Engineer: A glutamate sits among the leucines on a helical face of our target, an ATP-binding protein from Prolixibacteraceae. The binder is an antibody Fv.

Target: MNKNPEILAIKSDKQELKKVEQFLSRIFDENELPQKCFNKVLLCISEAVINSIEHGNKNDSRKKVDIEINCMKGNISIAVHDEGEGFDYTQVDDPTLRNNIKKEAGRGIHIIKSLCNHVEFRNEGKSVNINIDLQ

Starting design: VH: QVQLVQSGAEVKKPGASVKVSCKASGYTFADHFIHWVRQAPGQGLEWVGWILPFSDFTFYAQKFRGRVTMTRDTSISTAYMELSRLRSDDTAVYYCARLFLPGDGTSLDYWGRGTLVTVSS VL: QAVLTQPPSVSGAPGQRVTISCTGSSSNMGDGNDVHWYQQLPGTAPKLLIYGDNERHSGVPDRFSGSKSGTSASLAITGLQAEDEADYYCQSTGNSPSTFVFGGGTQLTVL

Folding the sequences together gives this model.
Amino acid sequence: MNKNPEILAIKSDKQELKKVEQFLSRIFDENELPQKCFNKVLLCISEAVINSIEHGNKNDSRKKVDIEINCMKGNISIAVHDEGEGFDYTQVDDPTLRNNIKKEAGRGIHIIKSLCNHVEFRNEGKSVNINIDLQ
Amino acid sequence: QVQLVQSGAEVKKPGASVKVSCKASGYTFADHFIHWVRQAPGQGLEWVGWILPFSDFTFYAQKFRGRVTMTRDTSISTAYMELSRLRSDDTAVYYCARLFLPGDGTSLDYWGRGTLVTVSS
Amino acid sequence: QAVLTQPPSVSGAPGQRVTISCTGSSSNMGDGNDVHWYQQLPGTAPKLLIYGDNERHSGVPDRFSGSKSGTSASLAITGLQAEDEADYYCQSTGNSPSTFVFGGGTQLTVL
Repeated sequence: MNKNPEILAIKSDKQELKKVEQFLSRIFDENELPQKCFNKVLLCISEAVINSIEHGNKNDSRKKVDIEINCMKGNISIAVHDEGEGFDYTQVDDPTLRNNIKKEAGRGIHIIKSLCNHVEFRNEGKSVNINIDLQ
Repeated sequence: QVQLVQSGAEVKKPGASVKVSCKASGYTFADHFIHWVRQAPGQGLEWVGWILPFSDFTFYAQKFRGRVTMTRDTSISTAYMELSRLRSDDTAVYYCARLFLPGDGTSLDYWGRGTLVTVSS
Repeated sequence: QAVLTQPPSVSGAPGQRVTISCTGSSSNMGDGNDVHWYQQLPGTAPKLLIYGDNERHSGVPDRFSGSKSGTSASLAITGLQAEDEADYYCQSTGNSPSTFVFGGGTQLTVL
């Protein structure tokens, strides 16, 4: 079976988070994923999506956020892509040293790092890849 | 210590709106969903919905959709629940509670003391 | 919609064991769906007692225990004490993982 990535594209608008929740709920149901992980995954994906909307795309509703979800053995892989200018993600690892950008984006990135088993930024900060163990 | 401090009791007439506040302390406010749960006099607990504090992302129980609005102000670590078009059966104590992530992340570990909303006839 | 069914009341004498049942469906209590328990003392907010079917929250005495089998869960209280007189609620997710449902509650009387 070769339907690994599930893909959702949304506008850069916070109200589109309803579509993200619906997307995730369907994926959990269709793949019989453990419900115990749903809220942790929802928190991680919501922070990544909000970061892409607010900091990547600057709330420009003409720009899209693409969300890819791949379910693997005991793991969920999430990729979130924006159409922004990117950012230097090497500066968001220490929330106590960041300025006002860090208060908003770093808060989201900080929570992702605390909940997720692995996080990787690509494409000069326009993409984030998150892996969460579903145990 | 984790605390959720709620606004005081309210008396409203049918048709009015009420806005209850829930101020968090002792933890990072943005790290935890805030849930709202109500309890009518002599009745059990009824889940109303949740808000994700780092955004305006909310999810409401179907019974309350169209009448409830949950918001927050992260600068003062405060969540709000507003219920409109009040009726007498909305008389209840309204609790805010924090999502507890251990286990399946679907339990509520710390609760406010509740806000009594009375809808008088 | 999703329902968690609890007996309306149970009672026991000091020192005895009591159990409180909570029955649901495979969609809210089956494999992979945790049941949580709350204690509500008179005039107070609920307090998390048991999470994850059988894990005691911080500060909860070991005479409180939880279990789950299939679509039925149980809270057991051993060495019953007067201060245990309270309402007890079970809770799980509703028809979707984003929604919560509470049982109707069980009033425990210590005689």

Analyst: That residue is Glu21. Target residues take no prefix, while H: and L: mark the antibody's heavy and light chains, each numbered sequentially. Every structure and outcome here comes from computation, not measurement.

Engineer: Call the best design so far the reference. Explain what L:glycine 32 to glutamate and L:serine 98 to aspartate do to binding.

Analyst: They impair predicted binding. L:Ser98 hydrogen-bonds to Glu21, and L:Gly32 grazes Gln35 and Lys36. The variant has no reliable modelled position, so repulsion between L:Asp98 and Glu21 is only an inference.

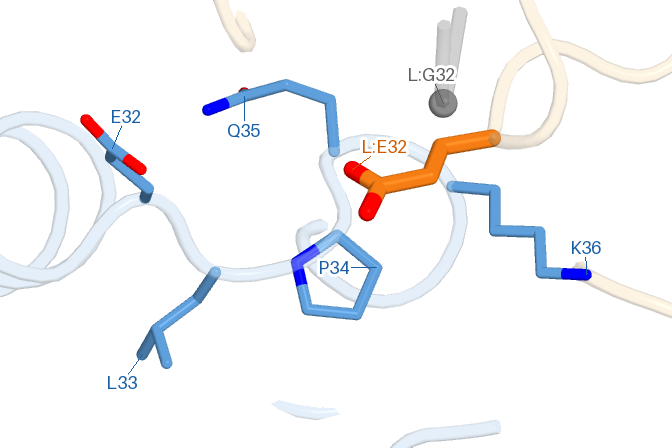
L:glycine 32 to glutamate, with the old residue gray, the new one orange, and target residues including Gln35 and Lys36 blue. In every panel, a dashed line is a polar contact in that particular model; the text counts only contacts that most of the models share.

Engineer: Is the variant with H:serine 55 to leucine, H:leucine 99 to glutamine and L:serine 98 to leucine a better binder?

Analyst: No, it is predicted to be poorer. In the reference, H:Ser55 rests against Ile50, H:Leu99 meets Asn39, and L:Ser98 bonds to Glu21. A leucine side chain cannot make that hydrogen bond, but the variant's placement is too uncertain to assign blame.

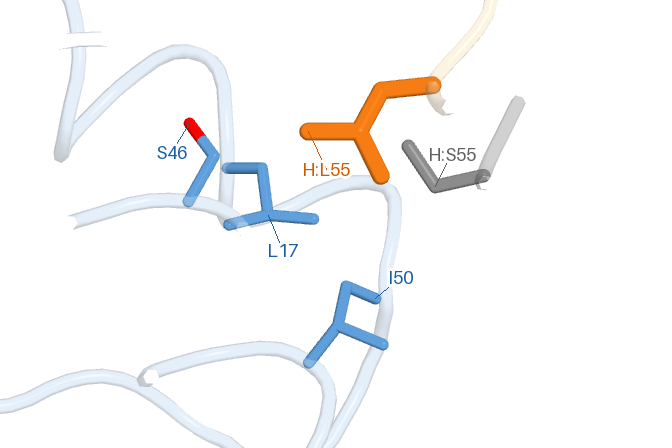
H:serine 55 to leucine, with target Leu17, Ser46 and Ile50.

Engineer: Could H:phenylalanine 54 to leucine and H:phenylalanine 57 to leucine boost binding?

Analyst: Yes, predicted binding rises greatly, and this becomes the reference. In CDR-H2, H:Leu54 keeps Glu47 and Ile50 and adds Ser46, while H:Leu57 retains Leu17, Lys18, Glu21 and Leu42. L:Gly32 also gains a backbone hydrogen bond with Gln35. Leucines may fit these helices more easily than rigid rings, though neither edit is isolated.

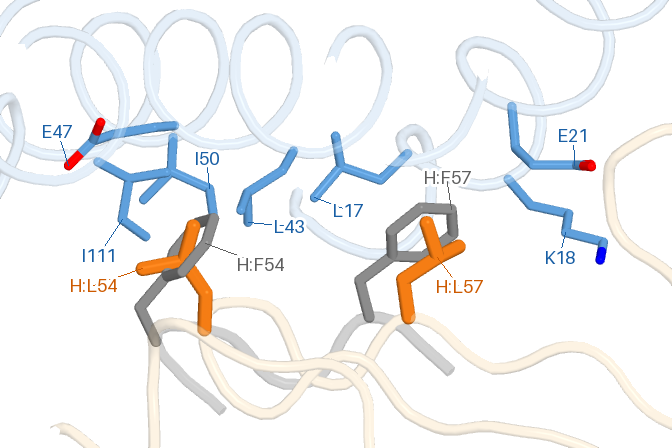
H:phenylalanine 54 and H:phenylalanine 57 to leucine, with target Leu17, Glu21, Glu47 and Ile50.

Engineer: Are H:aspartate 31 to serine, H:phenylalanine 33 to histidine and L:proline 97 to valine tolerated?

Analyst: No, predicted affinity falls sharply. H:Asp31 contacts Ile111, H:Phe33 covers Asn39 and Leu42, and L:Pro97 lies against Gln35 and Phe38. No dependable arrangement emerges for the variant. Losing the nonpolar ring or the proline's rigidity might be responsible.

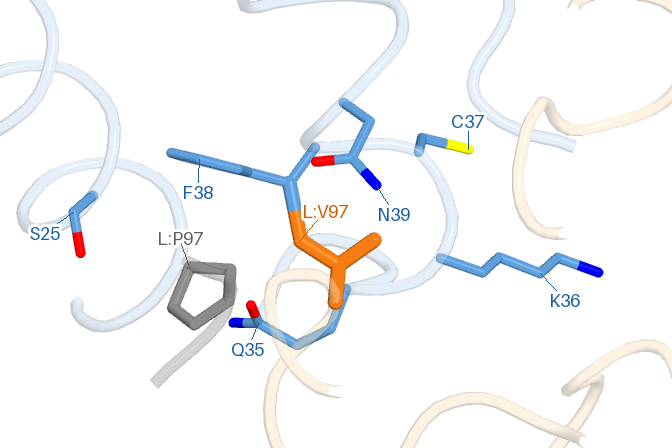
L:proline 97 to valine, with target Gln35 and Phe38.

Engineer: Explain what H:aspartate 104 to glycine, H:glycine 105 to leucine and L:proline 97 to serine do.

Analyst: They severely impair modelled binding. Position 104 still only brushes Lys36, and H:Leu105 keeps the backbone bond to Asn39 while adding packing there and against Lys40. L:Ser97 holds Phe38 but loses Gln35, which L:Asn33 also leaves. This suggests, without proving, that the proline helps seat the light chain.

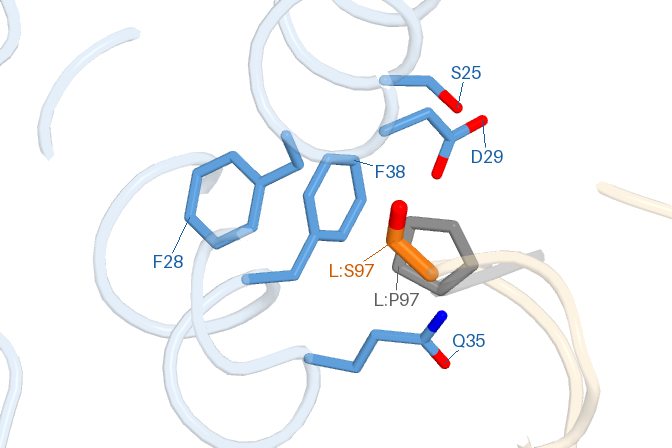
L:proline 97 to serine, with target Ser25, Gln35 and Phe38.

Engineer: Do H:serine 55 to alanine, H:aspartate 104 to serine and L:serine 98 to lysine make a better binder?

Analyst: Yes, it is predicted to be better and becomes the reference. L:Lys98 turns the hydrogen bond with Glu21 into a salt bridge and also leans on Phe38. Position 55 trades Ile50 for Leu17, and H:Ser104 settles against Lys36. Charge pairing plausibly helps, but the edits share the credit.

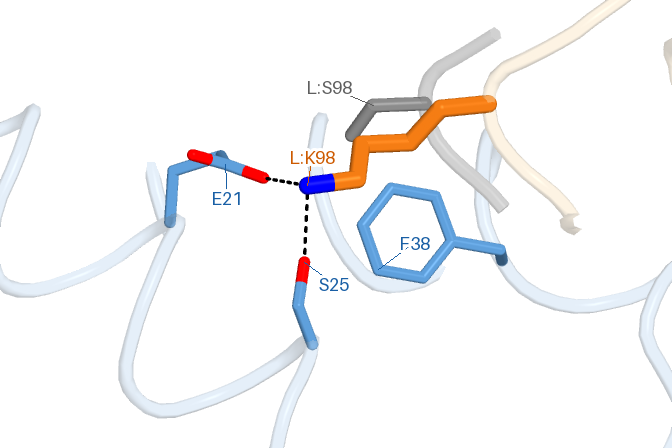
L:serine 98 to lysine, with target Glu21, Ser25 and Phe38.

Engineer: Could H:aspartate 31 to glutamate, H:threonine 58 to alanine and L:lysine 98 to glycine boost binding?

Analyst: No, binding is expected to stay level, so the reference stands. Position 31 loses a salt bridge with Arg107 and remains negative beside Glu47. L:Gly98 gives up the Glu21 bridge. A backbone bond from H:Ala58 to Lys18 and packing by H:Phe59 against Glu21 may compensate.

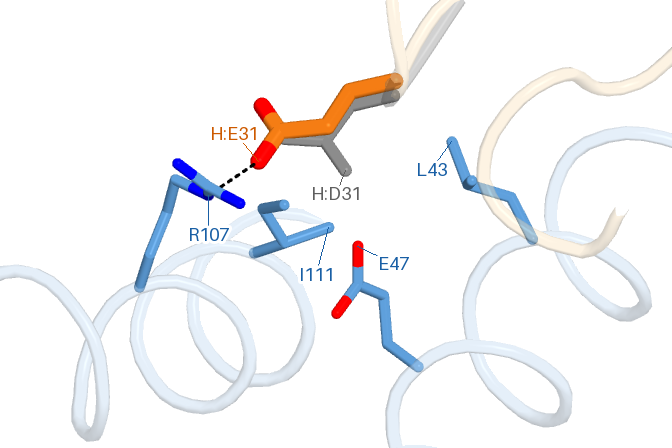
H:aspartate 31 to glutamate, with target Glu47, Arg107 and Ile111.

Engineer: Are H:leucine 54 to threonine, H:glycine 103 to tryptophan and H:glycine 105 to glutamate tolerated?

Analyst: Yes, with predicted affinity about unchanged, though they are not kept. H:Thr54 loses Ser46 but hydrogen-bonds to Glu47. H:Trp103 drops glycine's backbone bond to Lys40 and finds no lasting partner, while H:Glu105 adds a salt bridge to that lysine. Gains and losses seem to cancel.

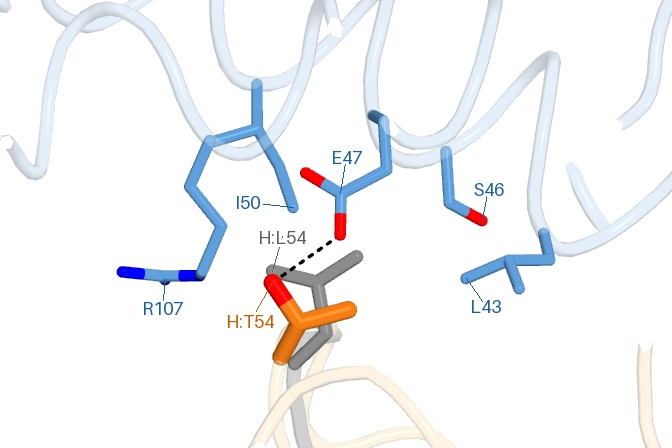
H:leucine 54 to threonine, with target Ser46, Glu47 and Ile50.

Engineer: Explain what L:serine 27 to tryptophan, L:glycine 32 to alanine and L:serine 96 to arginine do.

Analyst: They greatly impair predicted binding. Position 27 loses its backbone bond to Gln35. However, L:Ala32 keeps a backbone bond with Lys36, and position 96 still only skims Gln35. The contacts hardly explain so large a drop.

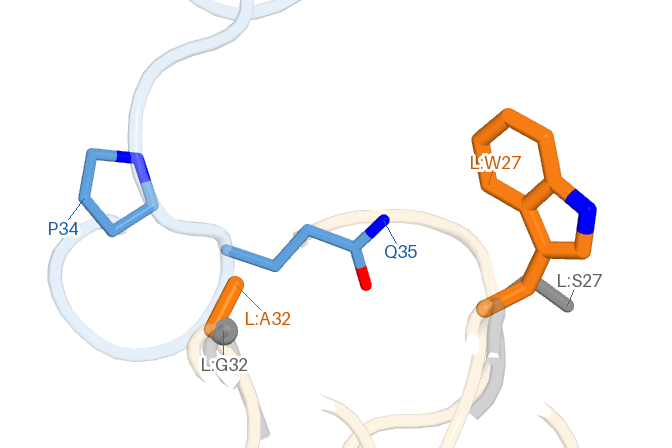
L:glycine 32 to alanine and L:serine 27 to tryptophan, with target Pro34 and Gln35.

Engineer: Does the variant with H:phenylalanine 33 to methionine, H:leucine 101 to valine and L:threonine 93 to proline beat the reference?

Analyst: No, it is modelled as a poorer binder. Position 33 shifts from Asn39 and Leu42 to Leu43. The shorter H:Val101 loses Leu43 packing and a backbone bond to Lys40, and position 93 loses its faint touch on Gln35. The grip on this central helix probably loosens.

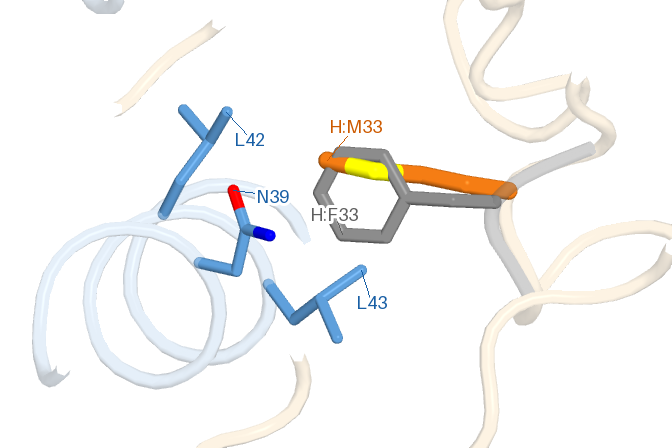
H:phenylalanine 33 to methionine, with target Asn39, Leu42 and Leu43.

Engineer: Could H:threonine 28 to serine and H:glycine 105 to serine boost binding?

Analyst: No, computed binding stays level, and neither is kept. Position 28 remains at the fringe near Arg107. H:Ser105 preserves the bond to Asn39, which uses the backbone and so evidently does not require glycine.

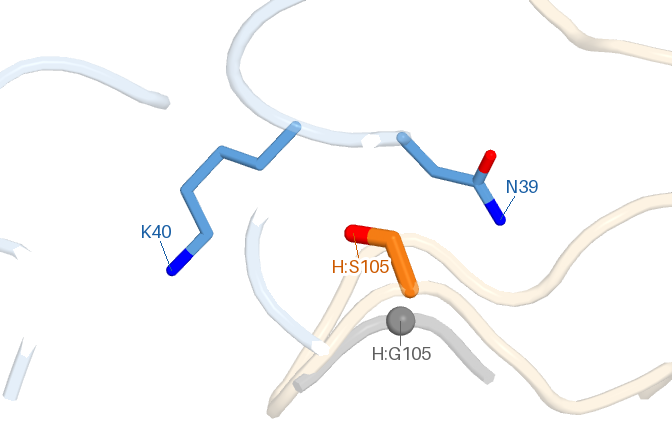
H:glycine 105 to serine, with target Asn39 and Lys40.

Engineer: Are H:phenylalanine 33 to asparagine, H:leucine 101 to phenylalanine and L:aspartate 31 to isoleucine tolerated?

Analyst: No, predicted affinity drops. The small, polar H:Asn33 loses Leu42 and scarcely reaches Asn39. H:Phe101 spreads over Asn39, Lys40 and Leu43 but lacks the backbone bond to Lys40. L:Ile31, like the aspartate, only grazes Lys36. A ring at 101 apparently cannot replace the one at 33.

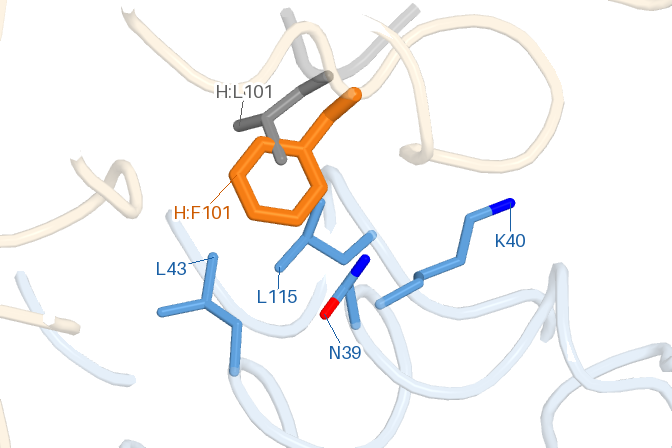
H:leucine 101 to phenylalanine, with target Asn39, Lys40 and Leu43.

Engineer: Explain what H:aspartate 31 to tyrosine and H:serine 104 to glycine do.

Analyst: They enhance predicted binding, giving a new reference. H:Tyr31 surrenders the Arg107 salt bridge but hydrogen-bonds to Glu47, keeps Ile111 and adds packing against Glu47 and Gly108. H:Gly104 eases off Lys36. Replacing a repelling charge with a hydrogen-bonding ring is a likely benefit, although the glycine may contribute.

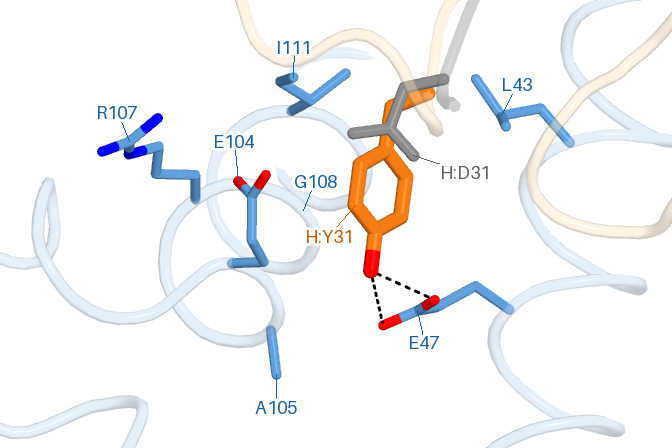
H:aspartate 31 to tyrosine, with target Glu47, Arg107, Gly108 and Ile111.

Engineer: Do H:leucine 54 to serine and H:threonine 106 to glutamate make a better binder?

Analyst: No, the predictions put them on par, and the reference stays. H:Ser54 exchanges leucine's packing for hydrogen bonds to Glu47 and Lys14. H:Glu106 keeps Lys36 and adds bonds to Asn39 and the Lys40 backbone. Meanwhile H:Tyr31 and H:Gly105 lose their hydrogen bonds, perhaps offsetting those gains.

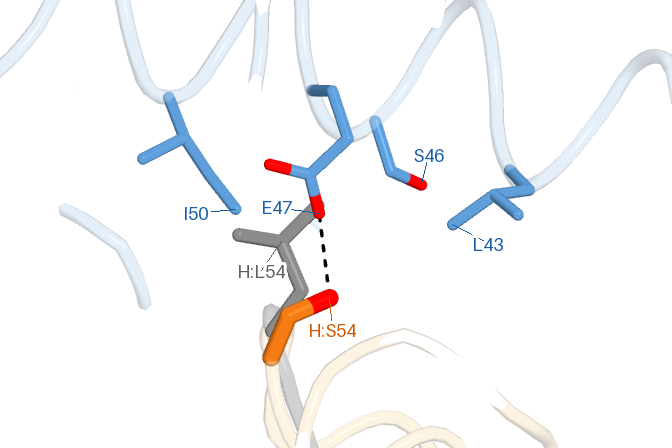
H:leucine 54 to serine, with target Ser46, Glu47 and Ile50.

Engineer: Could H:phenylalanine 33 to glycine and H:leucine 52 to glutamine boost binding?

Analyst: No, they are expected to reduce it. H:Gly33 abandons Asn39 and Leu42, and H:Gln52 only brushes Leu43, where leucine packs. Both edits withdraw nonpolar cover from the target's leucines, which probably explains the loss.

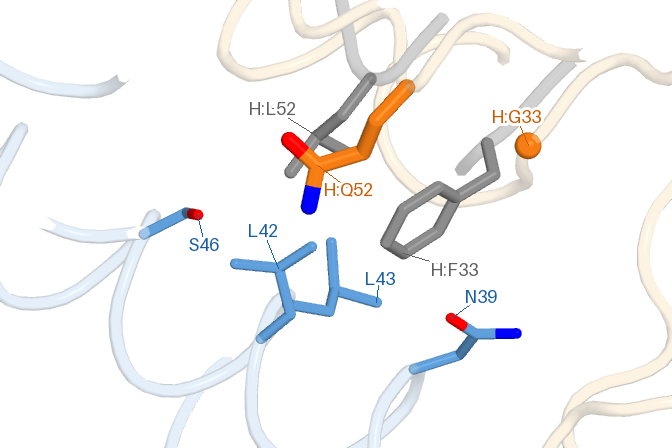
H:leucine 52 to glutamine and H:phenylalanine 33 to glycine, with target Asn39, Leu42 and Leu43.

Engineer: Which design ranks best overall?

Analyst: The one carrying H:Tyr31, H:Leu54, H:Ala55, H:Leu57, H:Gly104 and L:Lys98. Its interface is confidently modelled, and its predicted binding is far better than the start's.

Sequence: VH: QVQLVQSGAEVKKPGASVKVSCKASGYTFAYHFIHWVRQAPGQGLEWVGWILPLADLTFYAQKFRGRVTMTRDTSISTAYMELSRLRSDDTAVYYCARLFLPGGGTSLDYWGRGTLVTVSS VL: QAVLTQPPSVSGAPGQRVTISCTGSSSNMGDGNDVHWYQQLPGTAPKLLIYGDNERHSGVPDRFSGSKSGTSASLAITGLQAEDEADYYCQSTGNSPKTFVFGGGTQLTVL

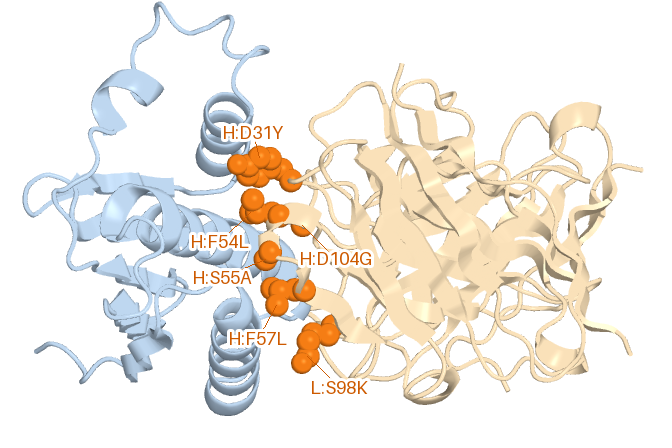
The whole final complex, target pale blue and binder pale orange, with side chains that differ from the start as orange spheres.

Engineer: What does this target want from a binder?

Analyst: The predictions favor nonpolar cover for its helices: H:Phe33 on Asn39 and Leu42, H:Leu52 on Leu43, and H:Ala55 and H:Leu57 on Leu17. Leucines at H:54 and H:57 outrank the phenylalanine pair, though H:54 also accepts small hydroxyl side chains that bond to Glu47.

Around that core, they favor neutral H:Tyr31 beside Glu47 and positive L:Lys98 beside Glu21, although the lysine is not indispensable. L:Pro97 covers Gln35 and Phe38, while the backbones of L:Ser27, L:Gly32 and H:Gly105 hold Gln35, Lys36 and Asn39.

They argue against replacing H:Phe33, L:Pro97 or L:Gly32, or putting an acid at L:98. Every such variant ranks lower, but each carries other edits too, so these cautions remain inferences.